The nanobody in this study covers a mostly helical patch on a TIGR02301 family protein from Methylobacterium. Nonpolar side chains lie there among acidic and other polar ones.

Target sequence: MTRGIITIALFSLLGSPLAAQEAPSEPGPPSQAERQRNNAAKLAGLVAFVDASCADLKSDPEKFQMAVTRLGVDPDELTRGDLQLRAKAYTEIYQKDTEASCSRAAETFGASGKAIPGLIVRK

Starting nanobody: EVQLVESGGGLVQPGRSLTLSCAASGFTISDFFNGWYRQAPGKQRELVAAIGRSGTHYADSVKGRFTISRDNAKNSIYLQMNSLRPEDTALYYCAALVIGKTIKIYWGQGTQVTVSS

Predicted structure:
């Protein structure tokens, strides 16, 4: 399975640089594999957020699984452990402004979206 | 209680066919996203085929040879595997995934497929 190539929109979706992160220190630049794992966690947090909080939207689990697989991540890793905790943290970030986050998710991942078209669809 | 039980694996010669079955109990399989995964020795588990509301999807290595299907009356999914090759040798798992407040995935125990002369 080739590594997920693109998820530029995952980075763009979160666009806010948030200053909220007060991580005390960071190791050197993450490897590509580590970035892909973080992107998978971010995507998992987004789809869980949409399904829980966006009344007119839902995620497509098939496209979600395909995207996670392209990132080189077994989706089982997103149901426990460190990746699950990261996903929950991303969900909480999106919940800080639910309306804006739902709108951005539909725009980025809808049928005409540029990242993963159809990942987020209207009910 | 969700349970998935695979069957249909075995030893076959290259070029032959097998049908894998996955029977679900404790839930209605059509309410979930369903897929077949495989794991070869020393490799990561990979998605082989998937079926959901928007249709079917296949890994590039199996397109044109494998077909996933669902029979809601029997609460089961199937993987028809044609033109089998030695590189298809793996432990095959079916899975059911739901996205809600958290992501949940249920796995079967796996059924072995071995393609060898």
């Amino acid at each position: 399975m080739t590594r997920g190539i693109i998820t530029i929109a995952l980075f763009s979706l979160l666009g806010s640089p948030l200053a909220a992160q007060e991580a005390p220190s960071e190791p050197g630049p993450p490897s590509q594999a580590e970035r892909q794992r973080n992107n998978a966690a971010k995507l998992a947090g987004l789809v869980a957020f949409v399904d829980a909080s966006c009344a007119d939207l839902k995620s497509d689990p098939e496209k979600f699984q395909m995207a996670v697989t392209r990132l080189g991540v077994d989706p089982d890793e997103l149901t426990r452990g460190d990746l699950q905790l990261r996903a929950k943290a991303y969900t909480e970030i999106y919940q800080k402004d639910t309306e804006a986050s739902c709108s951005r998710a539909a725009e980025t991942f809808g049928a005409s979206g540029k990242a993963i078209p159809g990942l987020i669809v209207r009910k | 209680e969700v349970q998935l039980v695979e069957s249909g694996g075995g030893l076959v010669q290259p070029g032959r066919s097998l049908t894998l079955s996955c029977a679900a109990s404790g839930f209605t399989i059509s309410d979930f996203f369903n897929g077949w995964y495989r794991q070869a020795p020393g490799k990561q588990r990979e998605l082989v085929a998937a079926i959901g509301r928007s249709g079917t999807h296949y890994a590039d290595s199996v397109k044109g040879r494998f077909t996933i299907s669902r029979d809601n009356a029997k609460n089961s999914i199937y993987l028809q595997m044609n033109s089998l090759r030695p590189e298809d040798t793996a432990l095959y798992y079916c899975a059911a995934l739901v996205i809600g407040k958290t992501i949940k995935i249920y796995w079967g125990q796996g059924t072995q497929v071995t393609v060898s002369s």

All structures and binding effects here are computed, not measured in a laboratory. Numbering is sequential along each chain rather than by an antibody scheme, and mutated residues always belong to the binder.

## Variant 1

Phe32 in CDR1 has no steady target contact, while Ile105 in CDR3 rests against target Pro75 and Asp76. What does Phe32Ala + Ile105Arg do to target engagement?

Predicted engagement is far stronger, and both mutations carry forward. Arg105 forms a salt bridge with target Asp76 and a hydrogen bond to target Gln65, although binder Tyr37 and Arg45 lose contacts. Arginine plausibly suits this acidic spot, but Ala32 may share the credit.

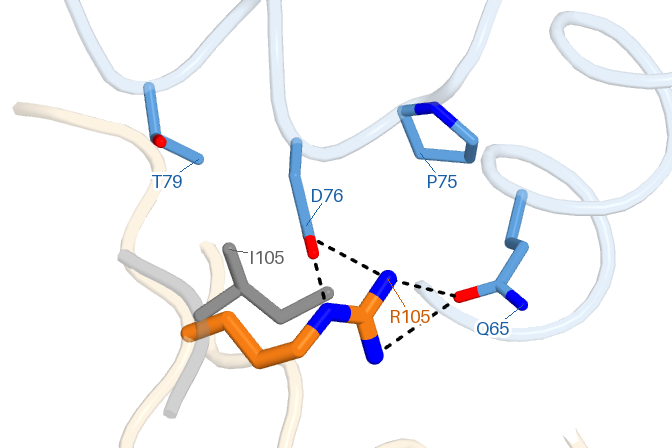
Ile105Arg near target Gln65 and Asp76, with the old side chain gray, the new one orange and target residues blue. Dashes in these pictures mark polar contacts in a single prediction; the text goes by what most predictions agree on, which may be fewer bonds.

## Variant 2

Phe33 lies against target Pro61, Glu62, Gln65 and Met66, and Gly55 in CDR2 grazes target Glu62. Does Phe33Trp + Gly55Arg send binding up or down, or leave it flat?

Far down from the best design so far, by prediction. Trp33 adds a hydrogen bond to target Gln65 but leaves Met66, and binder His57 loses its hydrogen bond to target Glu62 and its contact with Met66. The larger ring may disturb its neighbors.

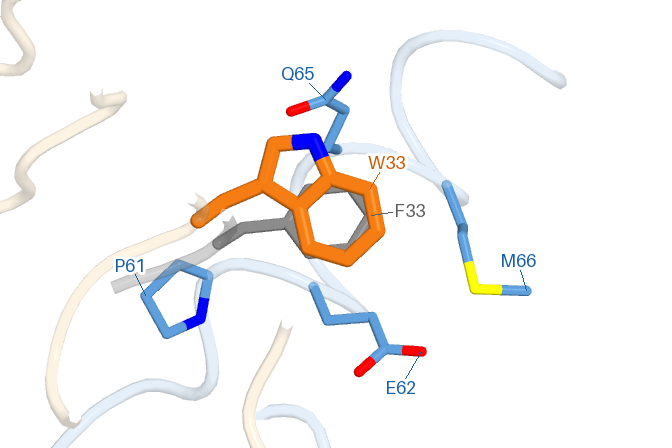
Phe33Trp beside target Pro61, Glu62, Gln65 and Met66.

## Variant 3

Ile103 contacts target Ala44 and Phe64, while Phe33 covers the target helix around Glu62. How would Phe33Trp + Ile103Val change the interaction?

It would greatly weaken the modelled interaction. Val103 keeps isoleucine's partners, but binder positions 33 and 57 again lose target Met66, which casts suspicion on tryptophan.

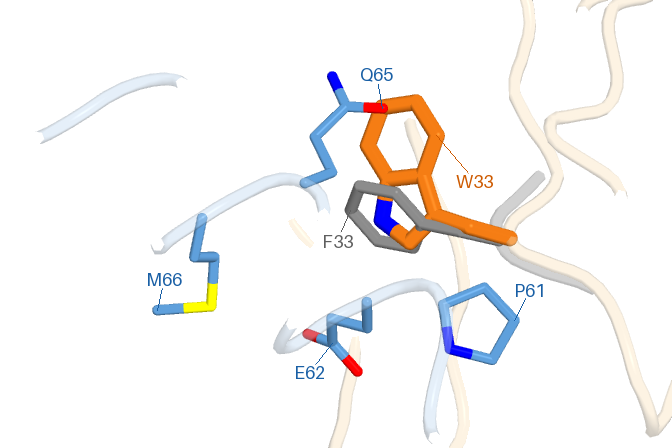
Phe33Trp with target Pro61, Glu62, Gln65 and Met66.

## Variant 4

Ala32 brushes target Pro61, and Lys101 in CDR3 skims target Ala48 and Ala52. What verdict would you give Ala32Val + Lys101Phe?

Very unfavorable; predicted binding drops steeply. No reliable bound arrangement emerges, so contacts cannot explain the loss.

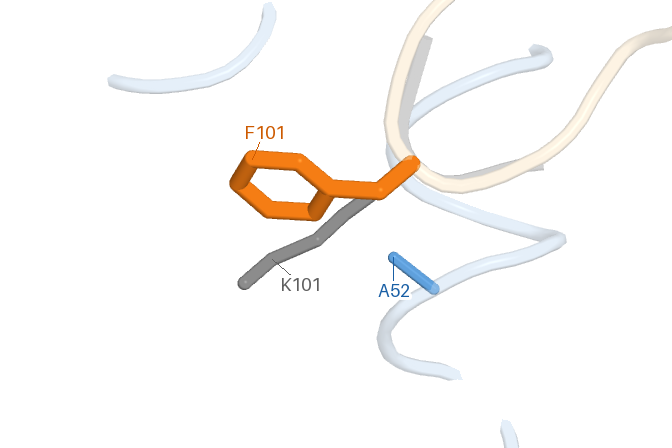
Lys101Phe near target Ala52.

## Variant 5

Phe33 and Arg105 both meet target Gln65, and the arginine pairs with target Asp76. What consequence do you expect from Phe33Asp + Arg105Asn?

Much weaker engagement is predicted, with the binder's placement uncertain. Likely causes are the loss of a ring and a positive charge, and a new acid near target Glu62.

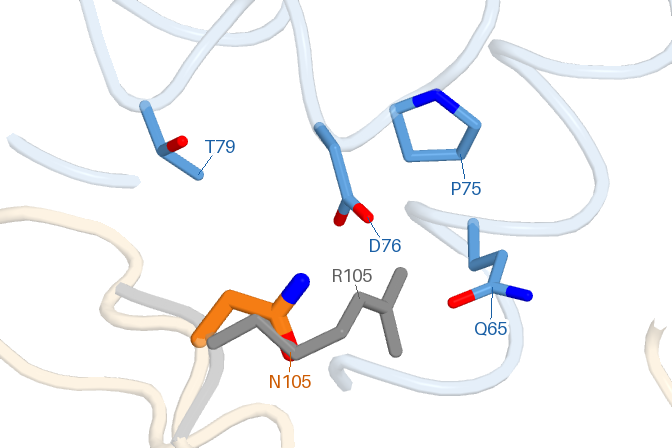
Arg105Asn laid onto the earlier pose, near target Gln65 and Asp76.

## Variant 6

Arg53 touches target Asp60, sits near the like-charged Lys58 and makes a backbone hydrogen bond with Glu62, which binder Phe33 also contacts. Is binding up, down or flat with Phe33Asp + Arg53Tyr?

Computed binding is far down, and no dependable complex forms. Making the binder more negative probably suits this acidic stretch poorly.

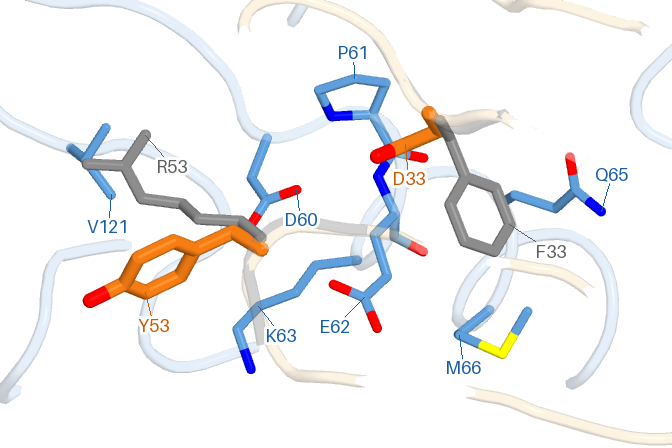
Phe33Asp + Arg53Tyr laid onto the earlier pose, near target Asp60, Pro61 and Glu62.

## Variant 7

Ile103 sits against target Ala44 and Phe64, and Arg105 bonds with target Gln65 and Asp76. How would Ile103Gln + Arg105His alter the interaction?

It is expected to weaken greatly, and the new contacts are unresolved. Glutamine brings polarity to a nonpolar spot, while the shorter, mostly neutral histidine is unlikely to preserve the salt bridge.

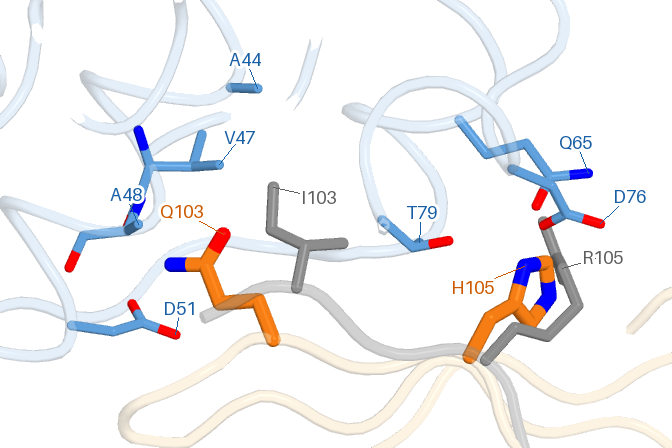
Ile103Gln + Arg105His laid onto the earlier pose, near target Ala44, Gln65 and Asp76.

## Variant 8

Ile99 in CDR3 nestles among target Val47, Asp51, Pro61 and Phe64, and Gly100 just reaches target Ala48 and Asp51. How would you judge Ile99Tyr + Gly100Phe?

Strongly unfavorable for predicted binding. The binder finds no convincing position, perhaps because adjacent aromatic rings crowd the target helix.

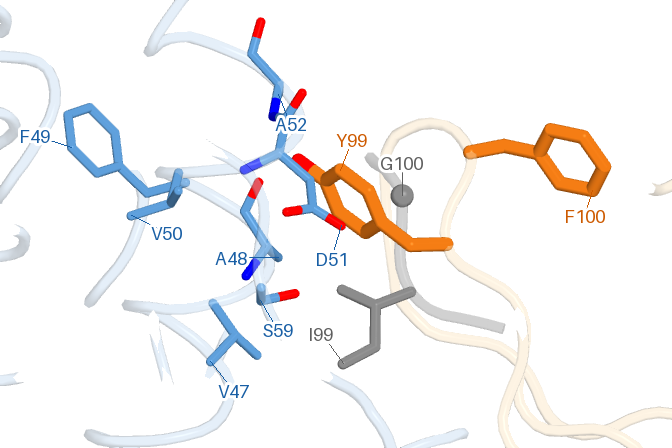
Ile99Tyr + Gly100Phe laid onto the earlier pose, near target Val47, Ala48 and Asp51.

## Variant 9

Leu97 lightly contacts target Pro61, Phe64 and Gln65, and Lys101 grazes target Ala48 and Ala52. What follows for engagement from Leu97Tyr + Lys101Met?

Modelled engagement is far weaker, without a trustworthy structure. Tyrosine may be too bulky at position 97, though its effect is not isolated.

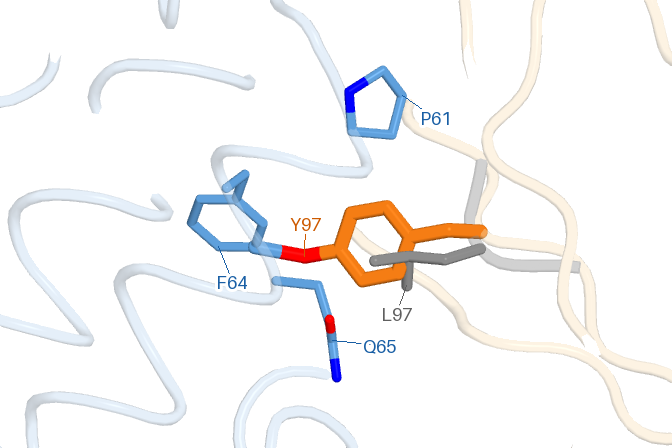
Leu97Tyr beside target Pro61, Phe64 and Gln65.

## Variant 10

Gly55 only skims target Glu62, as Lys101 does target Ala48 and Ala52. Up, down or flat: where does Gly55Arg + Lys101Ser take binding?

Up, by prediction, and both mutations join the best design so far. The light contacts persist and binder Ser54 loses a backbone hydrogen bond, so contacts do not explain the gain. Arg55 may offer a longer-range attraction to target Glu62.

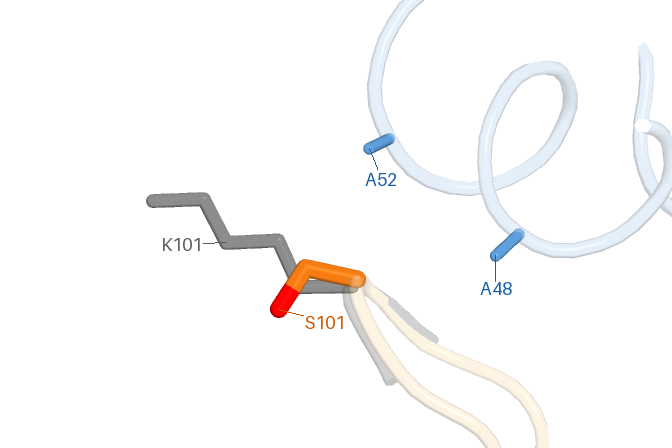
Lys101Ser near target Ala48 and Ala52.

## Variant 11

Asp31 brushes target Lys58 and Pro61, and Ile103 rests on target Ala44 and Phe64. How would Asp31Asn + Ile103Val affect the interaction?

The predicted interaction is about the same, and neither mutation is kept. Both new residues retain the old partners. Valine seems adequate here, further implicating tryptophan in variant 3.

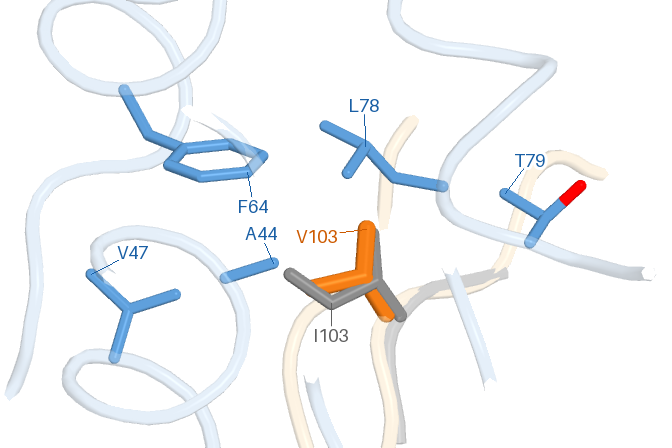
Ile103Val near target Ala44, Val47 and Phe64.

## Variant 12

Asp31 lies at the edge of target Lys58 and Pro61, while Phe33 covers target Pro61, Glu62 and Gln65. What is your verdict on Asp31Gly + Phe33Tyr?

Unfavorable; computed binding goes down. Tyr33 keeps the ring's partners, but Gly31 no longer reaches target Lys58, and binder His57 loses its hydrogen bond to target Glu62. The added hydroxyl or a looser loop could be responsible.

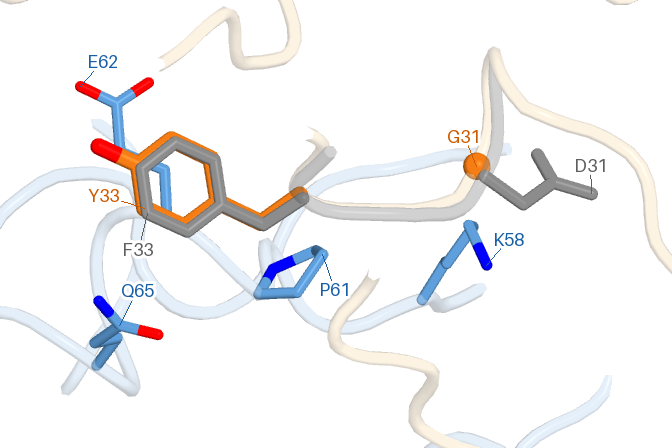
Asp31Gly + Phe33Tyr near target Lys58, Pro61, Glu62 and Gln65.

## Variant 13

His57 in CDR2 touches target Met66 and hydrogen-bonds to Glu62, on the helix that binder Phe33 covers. What would Phe33His + His57Asn mean for engagement?

Far weaker engagement is expected. His33 gains a hydrogen bond to target Gln65, but Asn57 makes no lasting contact. Asparagine may be too short to replace histidine.

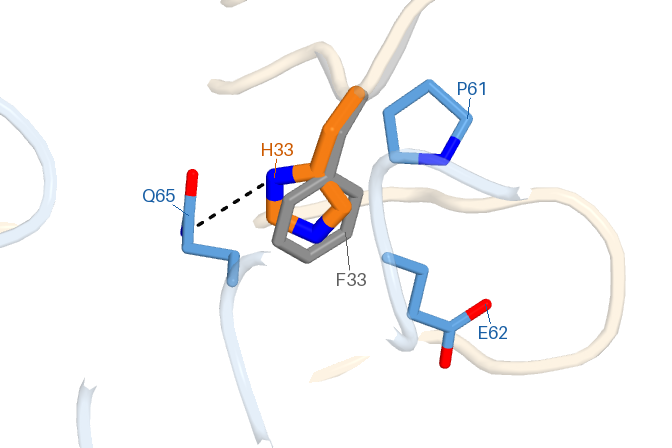
Phe33His beside target Pro61, Glu62 and Gln65.

## Variant 14

Arg55 makes glancing contact with target Glu62, and Ser101 with target Ala48 and Ala52. Does binding rise, fall or hold with Arg55Lys + Ser101Leu?

Predicted binding falls, though unchanged contacts offer no explanation. A large hydrophobic side chain at position 101 may stay too exposed to help.

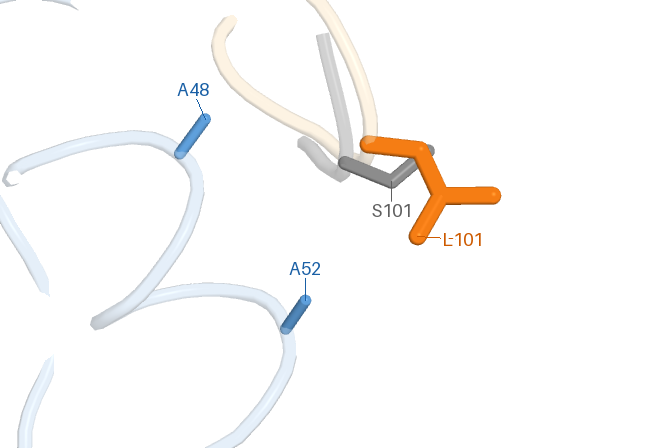
Ser101Leu near target Ala48 and Ala52.

## Variant 15

Ile103 meets target Ala44 and Phe64, and Lys104 just reaches target Thr79. How would Ile103Met + Lys104Gln change the interaction?

It would weaken the computed interaction, even though Met103 adds contact with target Thr79 and binder Gly100 gains a backbone hydrogen bond to target Asp51. Methionine's flexibility or the lost positive charge may outweigh these additions.

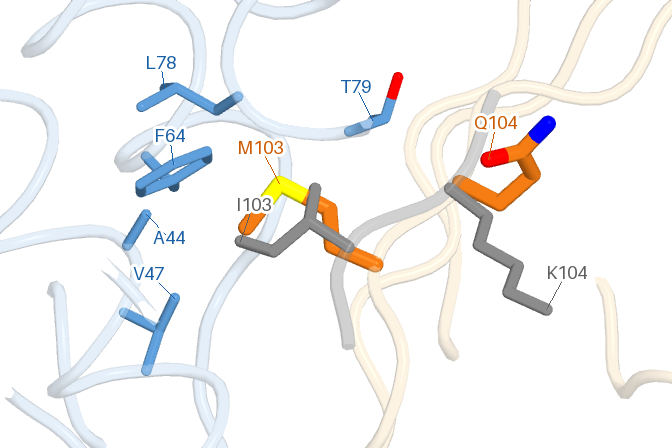
Ile103Met + Lys104Gln near target Ala44, Phe64 and Thr79.

## Variant 16

His57 engages target Glu62 and Met66, and Arg105 engages target Gln65 and Asp76. How would you rate His57Ser + Arg105Tyr?

Very unfavorable; modelled binding falls sharply. Ser57 has no stable contact, and Tyr105 lies against target Pro75 and Asp76 without arginine's polar bonds. Binder Arg45 picks up a salt bridge to target Asp76, apparently too little to compensate.

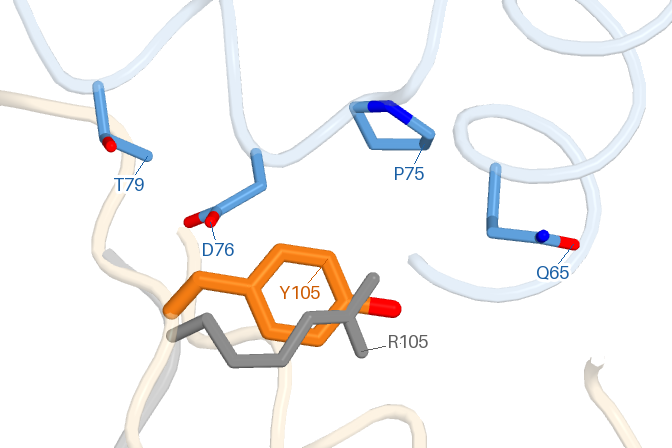
Arg105Tyr near target Gln65, Pro75 and Asp76.

## Variant 17

Arg55 grazes target Glu62, and Ile99 fits among target Val47, Asp51, Pro61 and Phe64. What happens to engagement with Arg55Glu + Ile99Tyr?

It is predicted to be much weaker, with no settled binding mode. Repulsion between glutamates and crowding by tyrosine are both plausible.

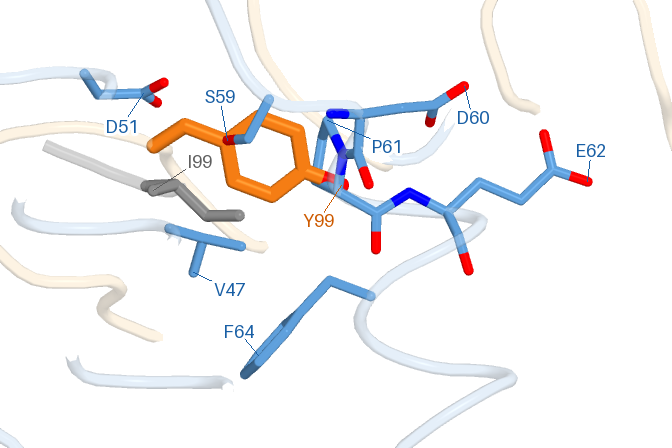
Ile99Tyr laid onto the earlier pose, among target Val47, Asp51, Pro61 and Phe64.

## Variant 18

Ala32 lightly touches target Pro61, as Lys104 does target Thr79. Is binding up, down or flat after Ala32Leu + Lys104Asn?

Far down in the prediction, and the complex is too uncertain to show why. Size at position 32 is an incomplete explanation, since the starting design accommodates phenylalanine there.

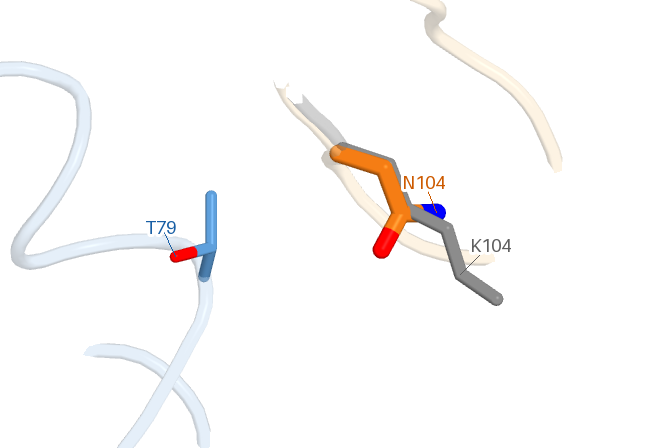
Lys104Asn beside target Thr79.

## Variant 19

Ile99 contacts target Val47, Asp51, Pro61 and Phe64, while Thr102 skims target Ala48 and Lys88. What verdict does Ile99Tyr + Thr102Gln earn?

Strongly unfavorable for expected binding, and the binder cannot be placed reliably. Every pairing of Ile99Tyr ends this way, suggesting that the site cannot hold the ring.

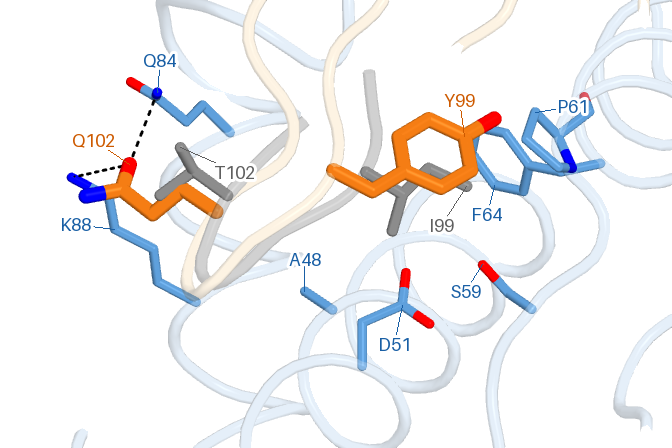
Ile99Tyr + Thr102Gln near target Asp51, Pro61, Phe64 and Lys88.

## The final design

The best design overall is variant 10, which carries Phe32Ala + Gly55Arg + Lys101Ser + Ile105Arg. It is predicted to bind far better than the start, with a confidently modelled interface.

Final sequence: EVQLVESGGGLVQPGRSLTLSCAASGFTISDAFNGWYRQAPGKQRELVAAIGRSRTHYADSVKGRFTISRDNAKNSIYLQMNSLRPEDTALYYCAALVIGSTIKRYWGQGTQVTVSS

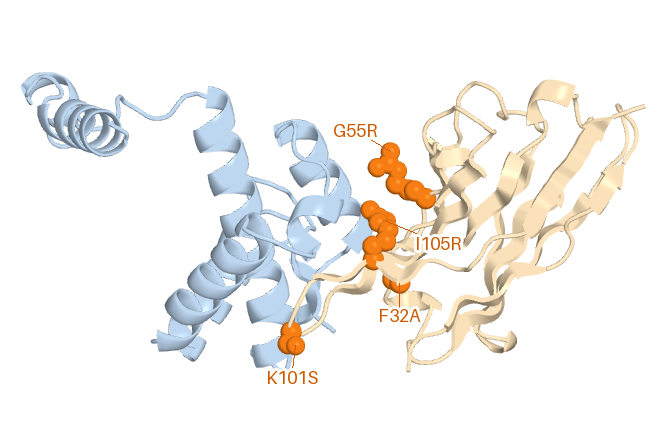
The final complex, with the target pale blue, the binder pale orange and side chains that differ from the start as orange spheres.

The predictions favor a nonpolar center flanked by partners for the target's acids. Binder Leu97, Ile99 and Ile103 supply branched aliphatic side chains around target Phe64, with valine apparently tolerated at 103. Binder Phe33 lays a plain aromatic ring over target Pro61, Glu62 and Gln65. Around them, binder Arg53 pairs with target Asp60, binder His57 with target Glu62 and Met66, and binder Arg105 with target Gln65 and Asp76. At the margins, the favored binder residues are Ala32, Arg55 and Ser101.

Because the mutations come in pairs, individual effects remain inferences. The predictions nonetheless argue against replacing binder Phe33, His57 or Arg105, placing bulky aromatics at 97, 99 or 100, putting large hydrophobic residues at 101, and adding acids that face target Glu62.